A Minibinder Against an AsnC-Family Transcriptional Regulator

An aspartate stood out on one helix of the target, a negative charge among valine and leucine side chains, with a strand running alongside. The target was an AsnC-family transcriptional regulator from Pseudomonadota, and the binder was a 72-residue protein that laid two helices against this site. All structures and outcomes described here were computed, and none came from an assay.

Target sequence: MSYALDAYDTRLLAELQADARLSLAELGRRVHLSQPAVAERVRKLEAAGVITGYRATVDLGALGYGIRALVRVGRTDYARMLELIEQTAEVVNGWNITGEDSWMLEIAVTDVAHLDAVVSRLCLLAETSTSIILKTVREHRVMLPPAPREPAR

Starting binder: GMSPEDRRKSAEDIALYEELRGERRAVLEAILVVKRAGLPDSEEMRSLERAYAEVERAMNATIARLQERARQ

The predicted pose of the binder on its target:
């Protein structure tokens, strides 16, 4: 990626990360740009892949998912794991991580029996380690470009 | 193919696995109760987490034996 962000881009990204439902006009008022200028910048950020999408955030508990868990799955066949993830709607997020082709899956389920069913399918592929998420302390933090770091000596 | 002795050992491990799943379920239910009570940083929770880790280790070992015999 070769797109260079300026101060206006940074302010737009901050506003959109906090509330993506802001209109172009409201964004313009907040960052002191005309509506057409905001529209052009947002399109460029989207085209460059800096903005990767827009989505509502949802309280999964309100949808009936009373348990969230992280499941580490040990070494397994990459294609088999991708297939399982595709077929398993309970997997909210998944990552291939270091540690001999390990995987970390975020699972949302309704109850313990439901979690047991999901984990049992994963156990057929590899060793699993499950941790119940007890409390979410931070989600969806607004992220900005880091401050310049001082050069090493 | 599996030998008759290997079939017996696998049947025993399947039964053990199912018993361990029952224990896992009971510990997870208890963890959920403590979580709902607002005590996630309690000695009770830490004790349950240790029990969970023990059951999980036993289950992983049992599955590993079953899978190793299936490859033979």
């Amino acid at each position: 990626m070769s797109y260079a962000l300026d101060a206006y881009d940074t302010r737009l990204l901050a506003e959109l990360q906090a509330d993506a439902r802001l209109s172009l006009a409201e964004l313009g008022r907040r960052v002191h740009l005309s509506q057409p200028a905001v529209a052009e910048r947002v399109r460029k950020l989207e085209a460059a892949g800096v903005i990767t999408g827009y989505r509502a955030t949802v309280d999964l508990g309100a949808l009936g998912y009373g348990i969230r868990a992280l499941v580490r799955v040990g070494r397994t066949d990459y294609a088999r794991m991708l297939e399982l993830i595709e077929q398993t709607a309970e997997v909210v997020n998944g990552w291939n991580i270091t540690g001999e082709d390990s995987w970390m899956l975020e699972i949302a389920v309704t109850d313990v029996a439901h979690l047991d069913a999901v984990v049992s399918r994963l156990c057929l592929l590899a060793e699993t380690s499950t941790s119940i998420i007890l409390k979410t302390v931070r989600e969806h933090r607004v992220m900005l470009p880091p401050a310049p770091r001082e050069p090493a000596r | 193919g599996m030998s008759p002795e290997d079939r017996r050992k696998s049947a025993e491990d399947i039964a053990l696995y199912e018993e361990l799943r029952g224990e896992r379920r009971a510990v997870l239910e208890a963890i959920l109760v403590v979580k709902r009570a607002g005590l996630p940083d309690s000695e009770e929770m830490r004790s349950l987490e240790r029990a969970y880790a023990e059951v999980e280790r036993a289950m992983n070992a049992t599955i590993a034996r079953l899978q190793e015999r299936a490859r033979q």

In the starting model, the binder's first helix met the target's Val112 and Asp116, while its second followed the target from Leu124 to Thr130. Every replacement was made in the binder, on the running best design.

Variant 1. Y17F, A61R and Q67R were made together. Binder Tyr17 had grazed target Ser120, Ala61 had no steady contact, and Gln67 had hydrogen-bonded to the backbone of target Leu124. When these replacements were modeled, the complex was stabilized, and all three were carried forward. Arg67 bonded to the backbone of target Cys123 and rested against Ala126, while Phe17 and Arg61 made no lasting contact. Arginine suits the exposed carbonyls at a helix end, but its share of the gain was not isolated.

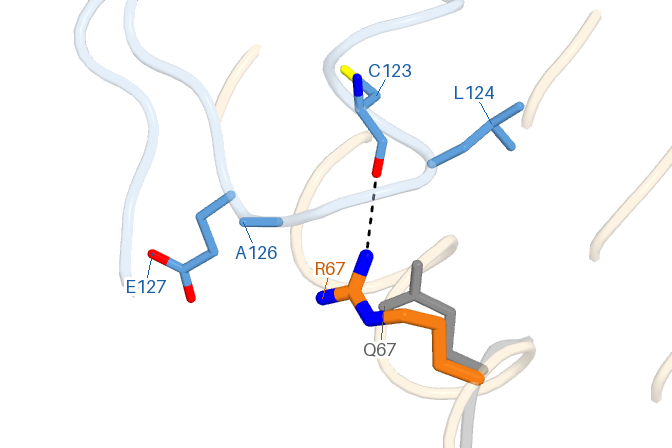
Q67R beside target Cys123, Leu124, Ala126 and Glu127, with the old side chain gray, the new one orange and target residues blue. Dashes in these pictures mark polar contacts in a single prediction; the description keeps to bonds found in a majority of the models.

Variant 2. P40N changed a proline in the binder's connecting loop that had leaned on target Leu134. The binder carrying it was predicted to outperform the running best, and the replacement was kept. Asn40 leaned on the same leucine, so the contacts did not explain the gain.

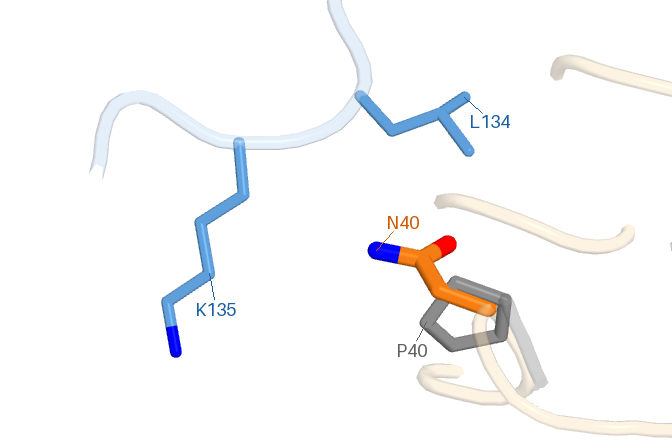
P40N beside target Leu134 and Lys135.

Variant 3. R25E, E29Q and R67P were combined. Binder Arg25 and Glu29 had both touched target Val112, Arg25 had also formed a salt bridge with Asp116, and Arg67 had engaged Cys123 and Ala126. According to the prediction, this variant bound far worse than the running best. Glu25 and Gln29 still reached Val112, but the salt bridge disappeared, Pro67 lost touch with the target, and binder Arg21 lost its bond to Ser120. Charge repulsion near Asp116 and a proline in the second helix were both plausible causes.

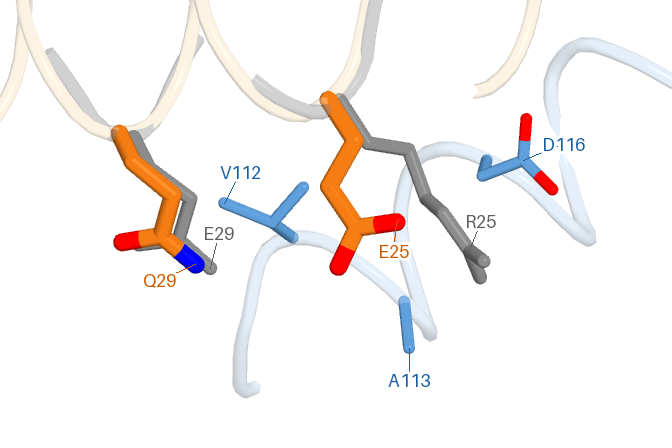
R25E and E29Q beside target Val112, Ala113 and Asp116.

Variant 4. E56G removed a side chain from the binder's second helix that had lain against target Ser129 and hydrogen-bonded to the backbone of Thr130. What it did was sharply reduce predicted binding. No reliable bound arrangement emerged. Glycine could not supply the bond to the strand, and may also have loosened the helix.

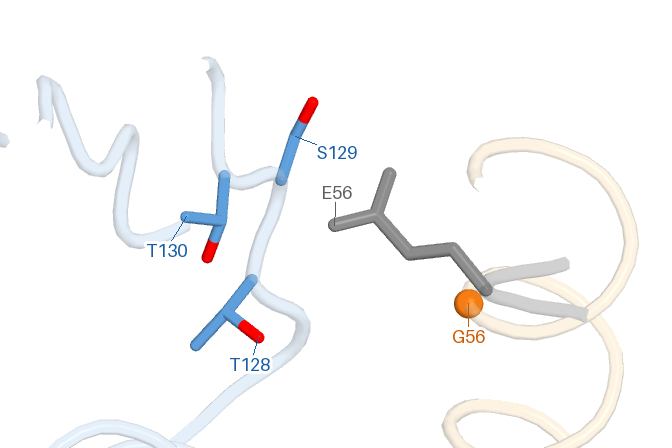
E56G beside target Thr128, Ser129 and Thr130.

Variant 5. N60S shortened a binder residue that had touched target Glu127 and hydrogen-bonded to the backbone of Thr128. When it was modeled, the complex was destabilized. Ser60 only brushed those residues, and added contact between binder Glu56 and target Thr130 did not compensate. Serine was probably too short to bond to the strand.

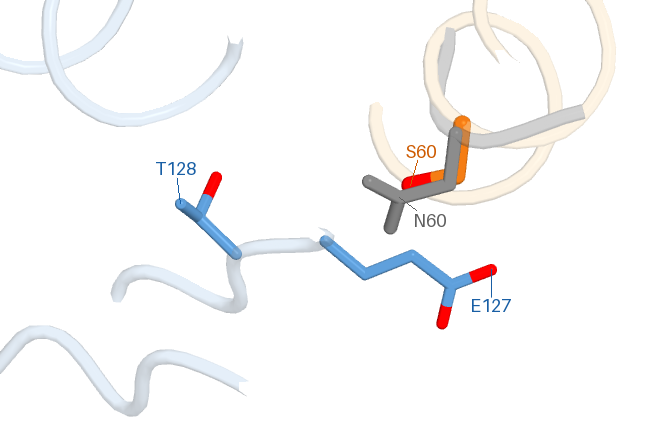
N60S beside target Glu127 and Thr128.

Variant 6. E29Y, L32V and N60H were introduced together. Binder Glu29 had rested on target Val112, Leu32 on Ile67, and Asn60 on Glu127, with a bond to the Thr128 backbone. This binder was predicted to underperform the running best. Each new residue kept its predecessor's contacts, including the backbone bond, although binder Arg25 slipped off Val112. The contacts offered no clear explanation, and no single replacement could be blamed.

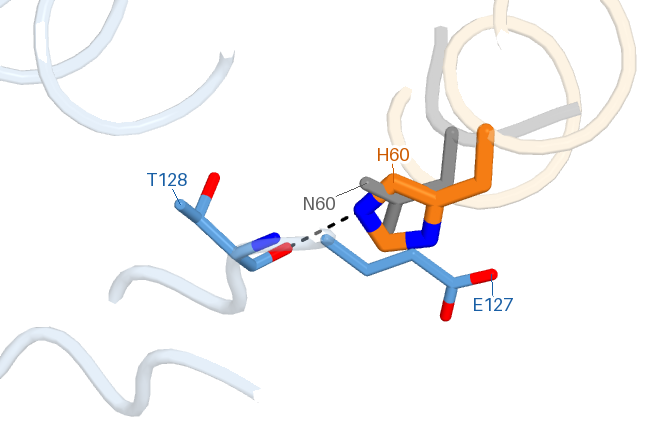
N60H beside target Glu127 and Thr128.

Variant 7. K35Q removed the charge from a first-helix binder residue lying against target Leu134. According to the prediction, the variant bound no differently from the running best, and it was not retained. Gln35 kept that contact and added a hydrogen bond to the leucine's backbone. Such a bond may have gained little over the bonds to water that it displaced.

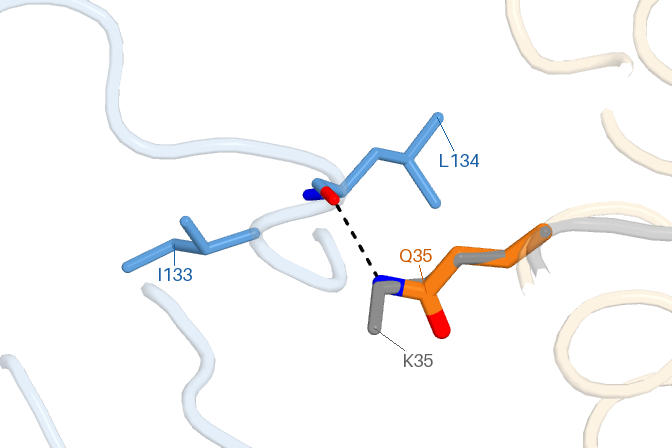
K35Q beside target Ile133 and Leu134.

Variant 8. L28A trimmed a first-helix binder leucine that had sat against target Val112 and Ile132. Its effect was to boost predicted binding greatly, and it became part of the running best. Ala28 touched only Val112, but contacts appeared elsewhere: binder Ile31 met Ile132, Arg24 bonded to the Asp116 backbone, and Glu56 bonded to Thr128. The leucine had probably been too bulky, holding the binder slightly away from the target.

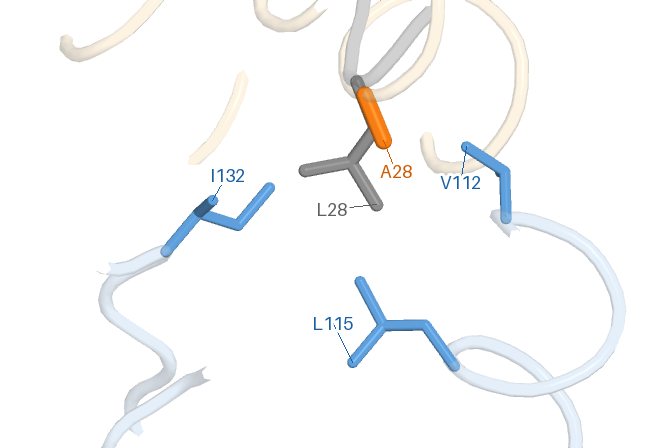
L28A beside target Val112, Leu115 and Ile132.

Variant 9. F17L, L32I and E56F were applied together. In the running best, binder Phe17 touched target Cys123, Leu32 touched Ile67, and Glu56 hydrogen-bonded to Thr128 and Thr130. When the three were modeled, the complex was destabilized. Leu17 lost contact, Ile32 reached Ile132 as well as Ile67, and Phe56 lay against Val119, Ser129 and Thr130 without hydrogen bonding. Binder Arg24 and Arg25 also lost some contacts. The missing polar bonds at position 56 were a likely cause, though not an isolated one.

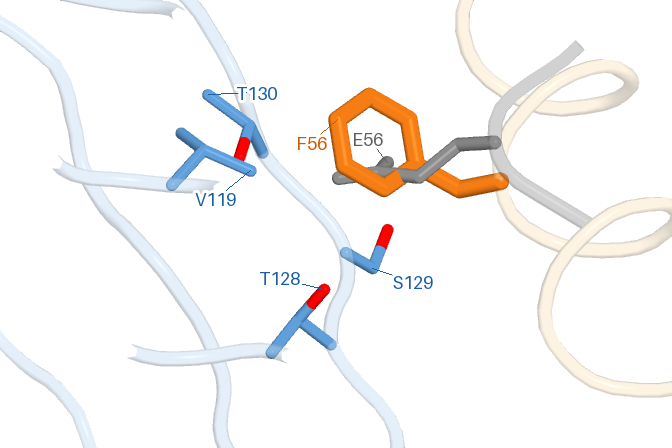
E56F beside target Val119, Thr128, Ser129 and Thr130.

Variant 10. R21N, R24K and R46E altered three binder arginines. Arg21 and Arg24 had each paired with target Asp116 and hydrogen-bonded to Ser120, with Arg24 also touching Val119, while Arg46 had skimmed Leu134. The resulting binder was predicted to fall far short of the running best. It could not be placed on the target with confidence. Disturbing both arginines probably weakened the network around Asp116, since asparagine lacks their charge and lysine their forked tip, although R46E may have contributed.

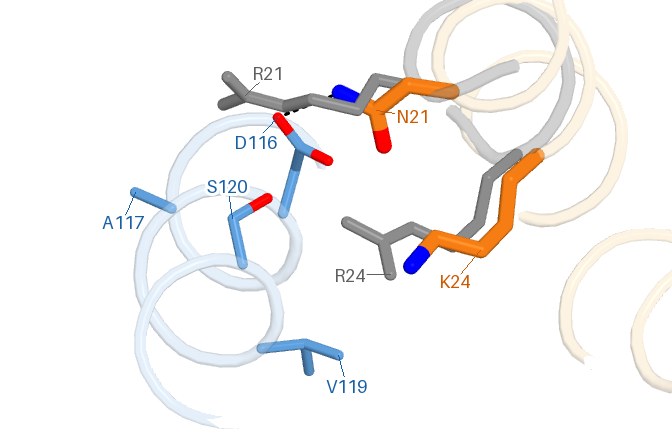
R21N and R24K beside target Asp116, Ala117, Val119 and Ser120.

Variant 11. I63G removed a second-helix binder side chain that had lightly touched target Cys123 and Leu124. According to the prediction, the variant bound about as well as the running best, which stayed in place. Gly63 made no steady contact. Binder Phe17 gained contact with Ser120 and Leu124, while Glu56 lost its bond to Thr128. The isoleucine apparently contributed little that its neighbors could not replace.

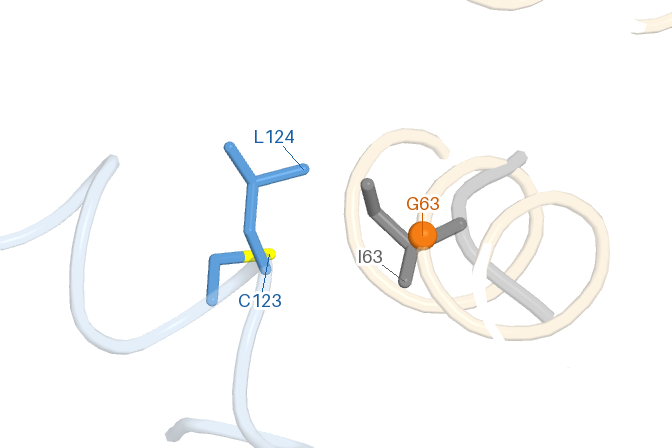
I63G beside target Cys123 and Leu124.

Variant 12. R25V replaced the binder arginine that lay against target Val112 and formed a salt bridge with Asp116. It left predicted binding essentially as it was, and was not adopted. Val25 touched both residues without the bridge, and binder Leu32 now reached Val112. With Arg21 and Arg24 already serving the aspartate, another positive charge seemed dispensable, which suggested that losing this bridge did not alone explain variant 3.

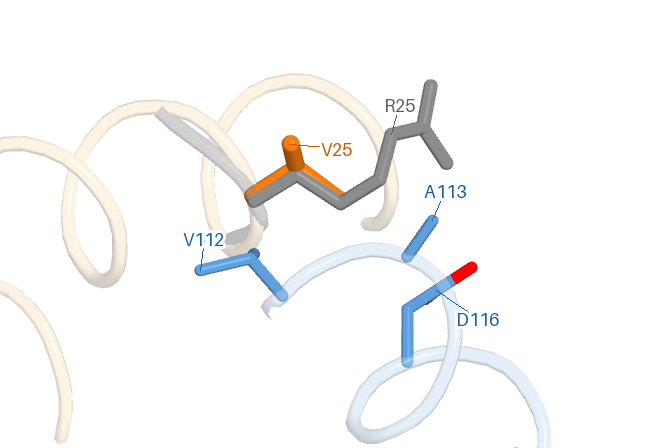
R25V beside target Val112, Ala113 and Asp116.

Variant 13. R67K exchanged a binder arginine that by now bonded to the backbones of target Cys123 and Leu124. When it was modeled, the stability of the complex was about the same, and arginine was retained. Lys67 bonded only to Leu124. A long, positively charged donor of either kind appeared sufficient at this helix end.

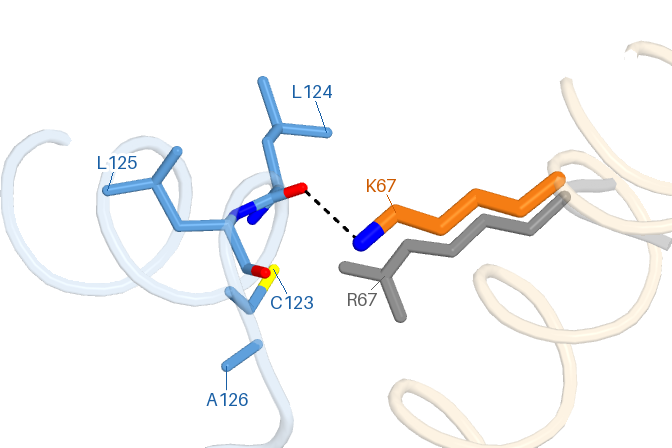
R67K beside target Cys123, Leu124, Leu125 and Ala126.

Variant 14. Y52R replaced a second-helix binder tyrosine that had rested on target Thr130. The binder carrying it was predicted to perform far worse than the running best. No dependable complex was obtained. The flat ring had probably covered a partly nonpolar patch, with target Leu115 and Ile132 nearby, that a flexible, charged side chain suited poorly.

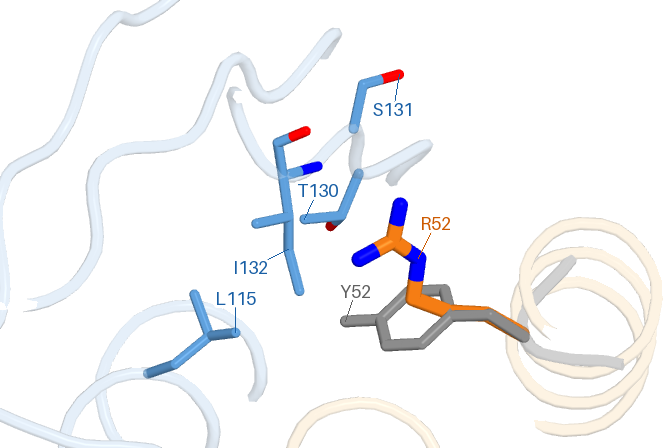
Y52R, laid onto the earlier design's pose, beside target Leu115, Thr130, Ser131 and Ile132.

Variant 15. A28S added a hydroxyl to the binder alanine facing target Val112. According to the prediction, the variant bound far worse than the running best. Its position on the target was left uncertain. Burying a hydroxyl among nonpolar residues was probably costly. Together with the leucine result, this suggested that the position needed to be both small and nonpolar.

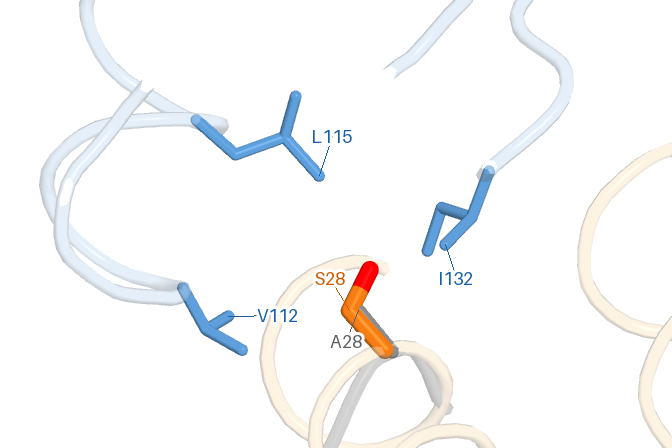
A28S, laid onto the earlier design's pose, beside target Val112, Leu115 and Ile132.

Variant 16. K35R replaced the binder lysine resting on target Leu134. It left predicted binding much as it was, and was not carried forward. Arg35 kept the leucine contact and bonded to the backbones of target Gly66 and Ile133. As with glutamine, extra hydrogen bonds brought no evident benefit, perhaps because water competed for these partners.

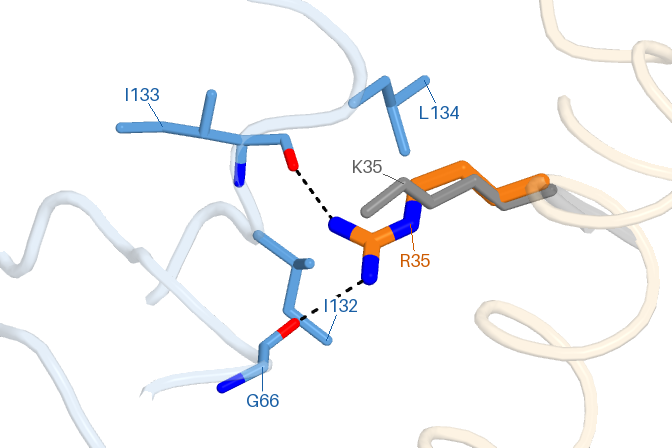
K35R beside target Gly66, Ile132, Ile133 and Leu134.

Variant 17. A15P, R24H and V33A were made together. Binder Ala15 and Val33 had no steady target contacts, whereas Arg24 had engaged Asp116, Val119 and Ser120. When the set was modeled, the complex was largely unaffected, and the running best stood. His24 merely grazed Val119, binder Phe17 left Cys123, and Tyr52 gained contact with Ile132. Arg24 thus appeared replaceable in this combination, which pointed to Arg21, or the loss of both arginines, as a likelier explanation for variant 10.

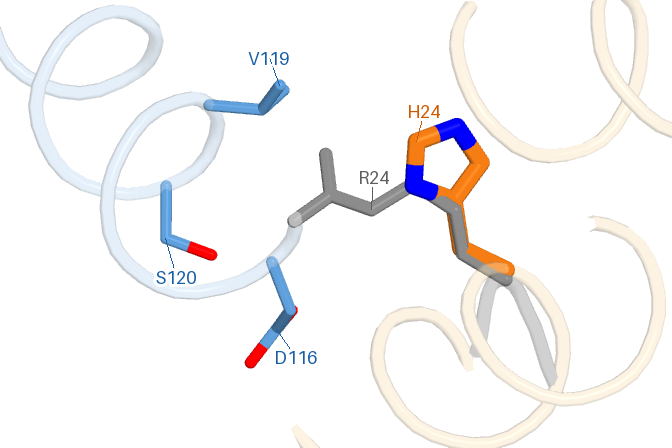
R24H beside target Asp116, Val119 and Ser120.

The best design overall was variant 8, carrying Y17F, L28A, P40N, A61R and Q67R. It was predicted to bind far better than the starting binder, and its interface was modeled with confidence.

Final binder: GMSPEDRRKSAEDIALFEELRGERRAVAEAILVVKRAGLNDSEEMRSLERAYAEVERAMNRTIARLRERARQ

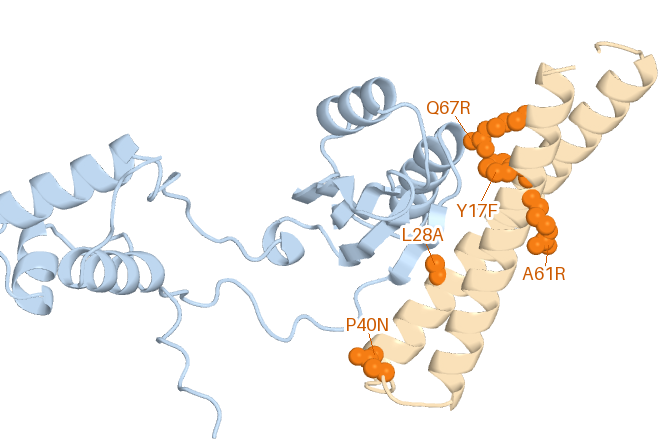
The whole final complex, with the target pale blue, the binder pale orange and side chains that differ from the start shown as orange spheres.

The predictions favored a close approach to the target's nonpolar patch, with a small nonpolar residue at binder position 28 facing Val112 and Ile31 and Leu32 covering target Ile132 and Ile67. Along the target strand, they favored tyrosine at position 52, glutamate at 56 and a hydrogen-bonding side chain at 60 with at least the reach of asparagine. They also favored positive charge beside target Asp116, most plausibly from Arg21, although that residue was never changed alone. Arginine or lysine served at position 67, asparagine was preferred to proline at 40, and positions 25, 35 and 63 allowed some latitude.

The predictions disfavored bulk or a hydroxyl at position 28, arginine at 52, glycine at 56 and serine at 60. On the weaker evidence of combined replacements, they also argued against an acid at 25, phenylalanine at 56, proline at 67 and replacing Arg21 and Arg24 together.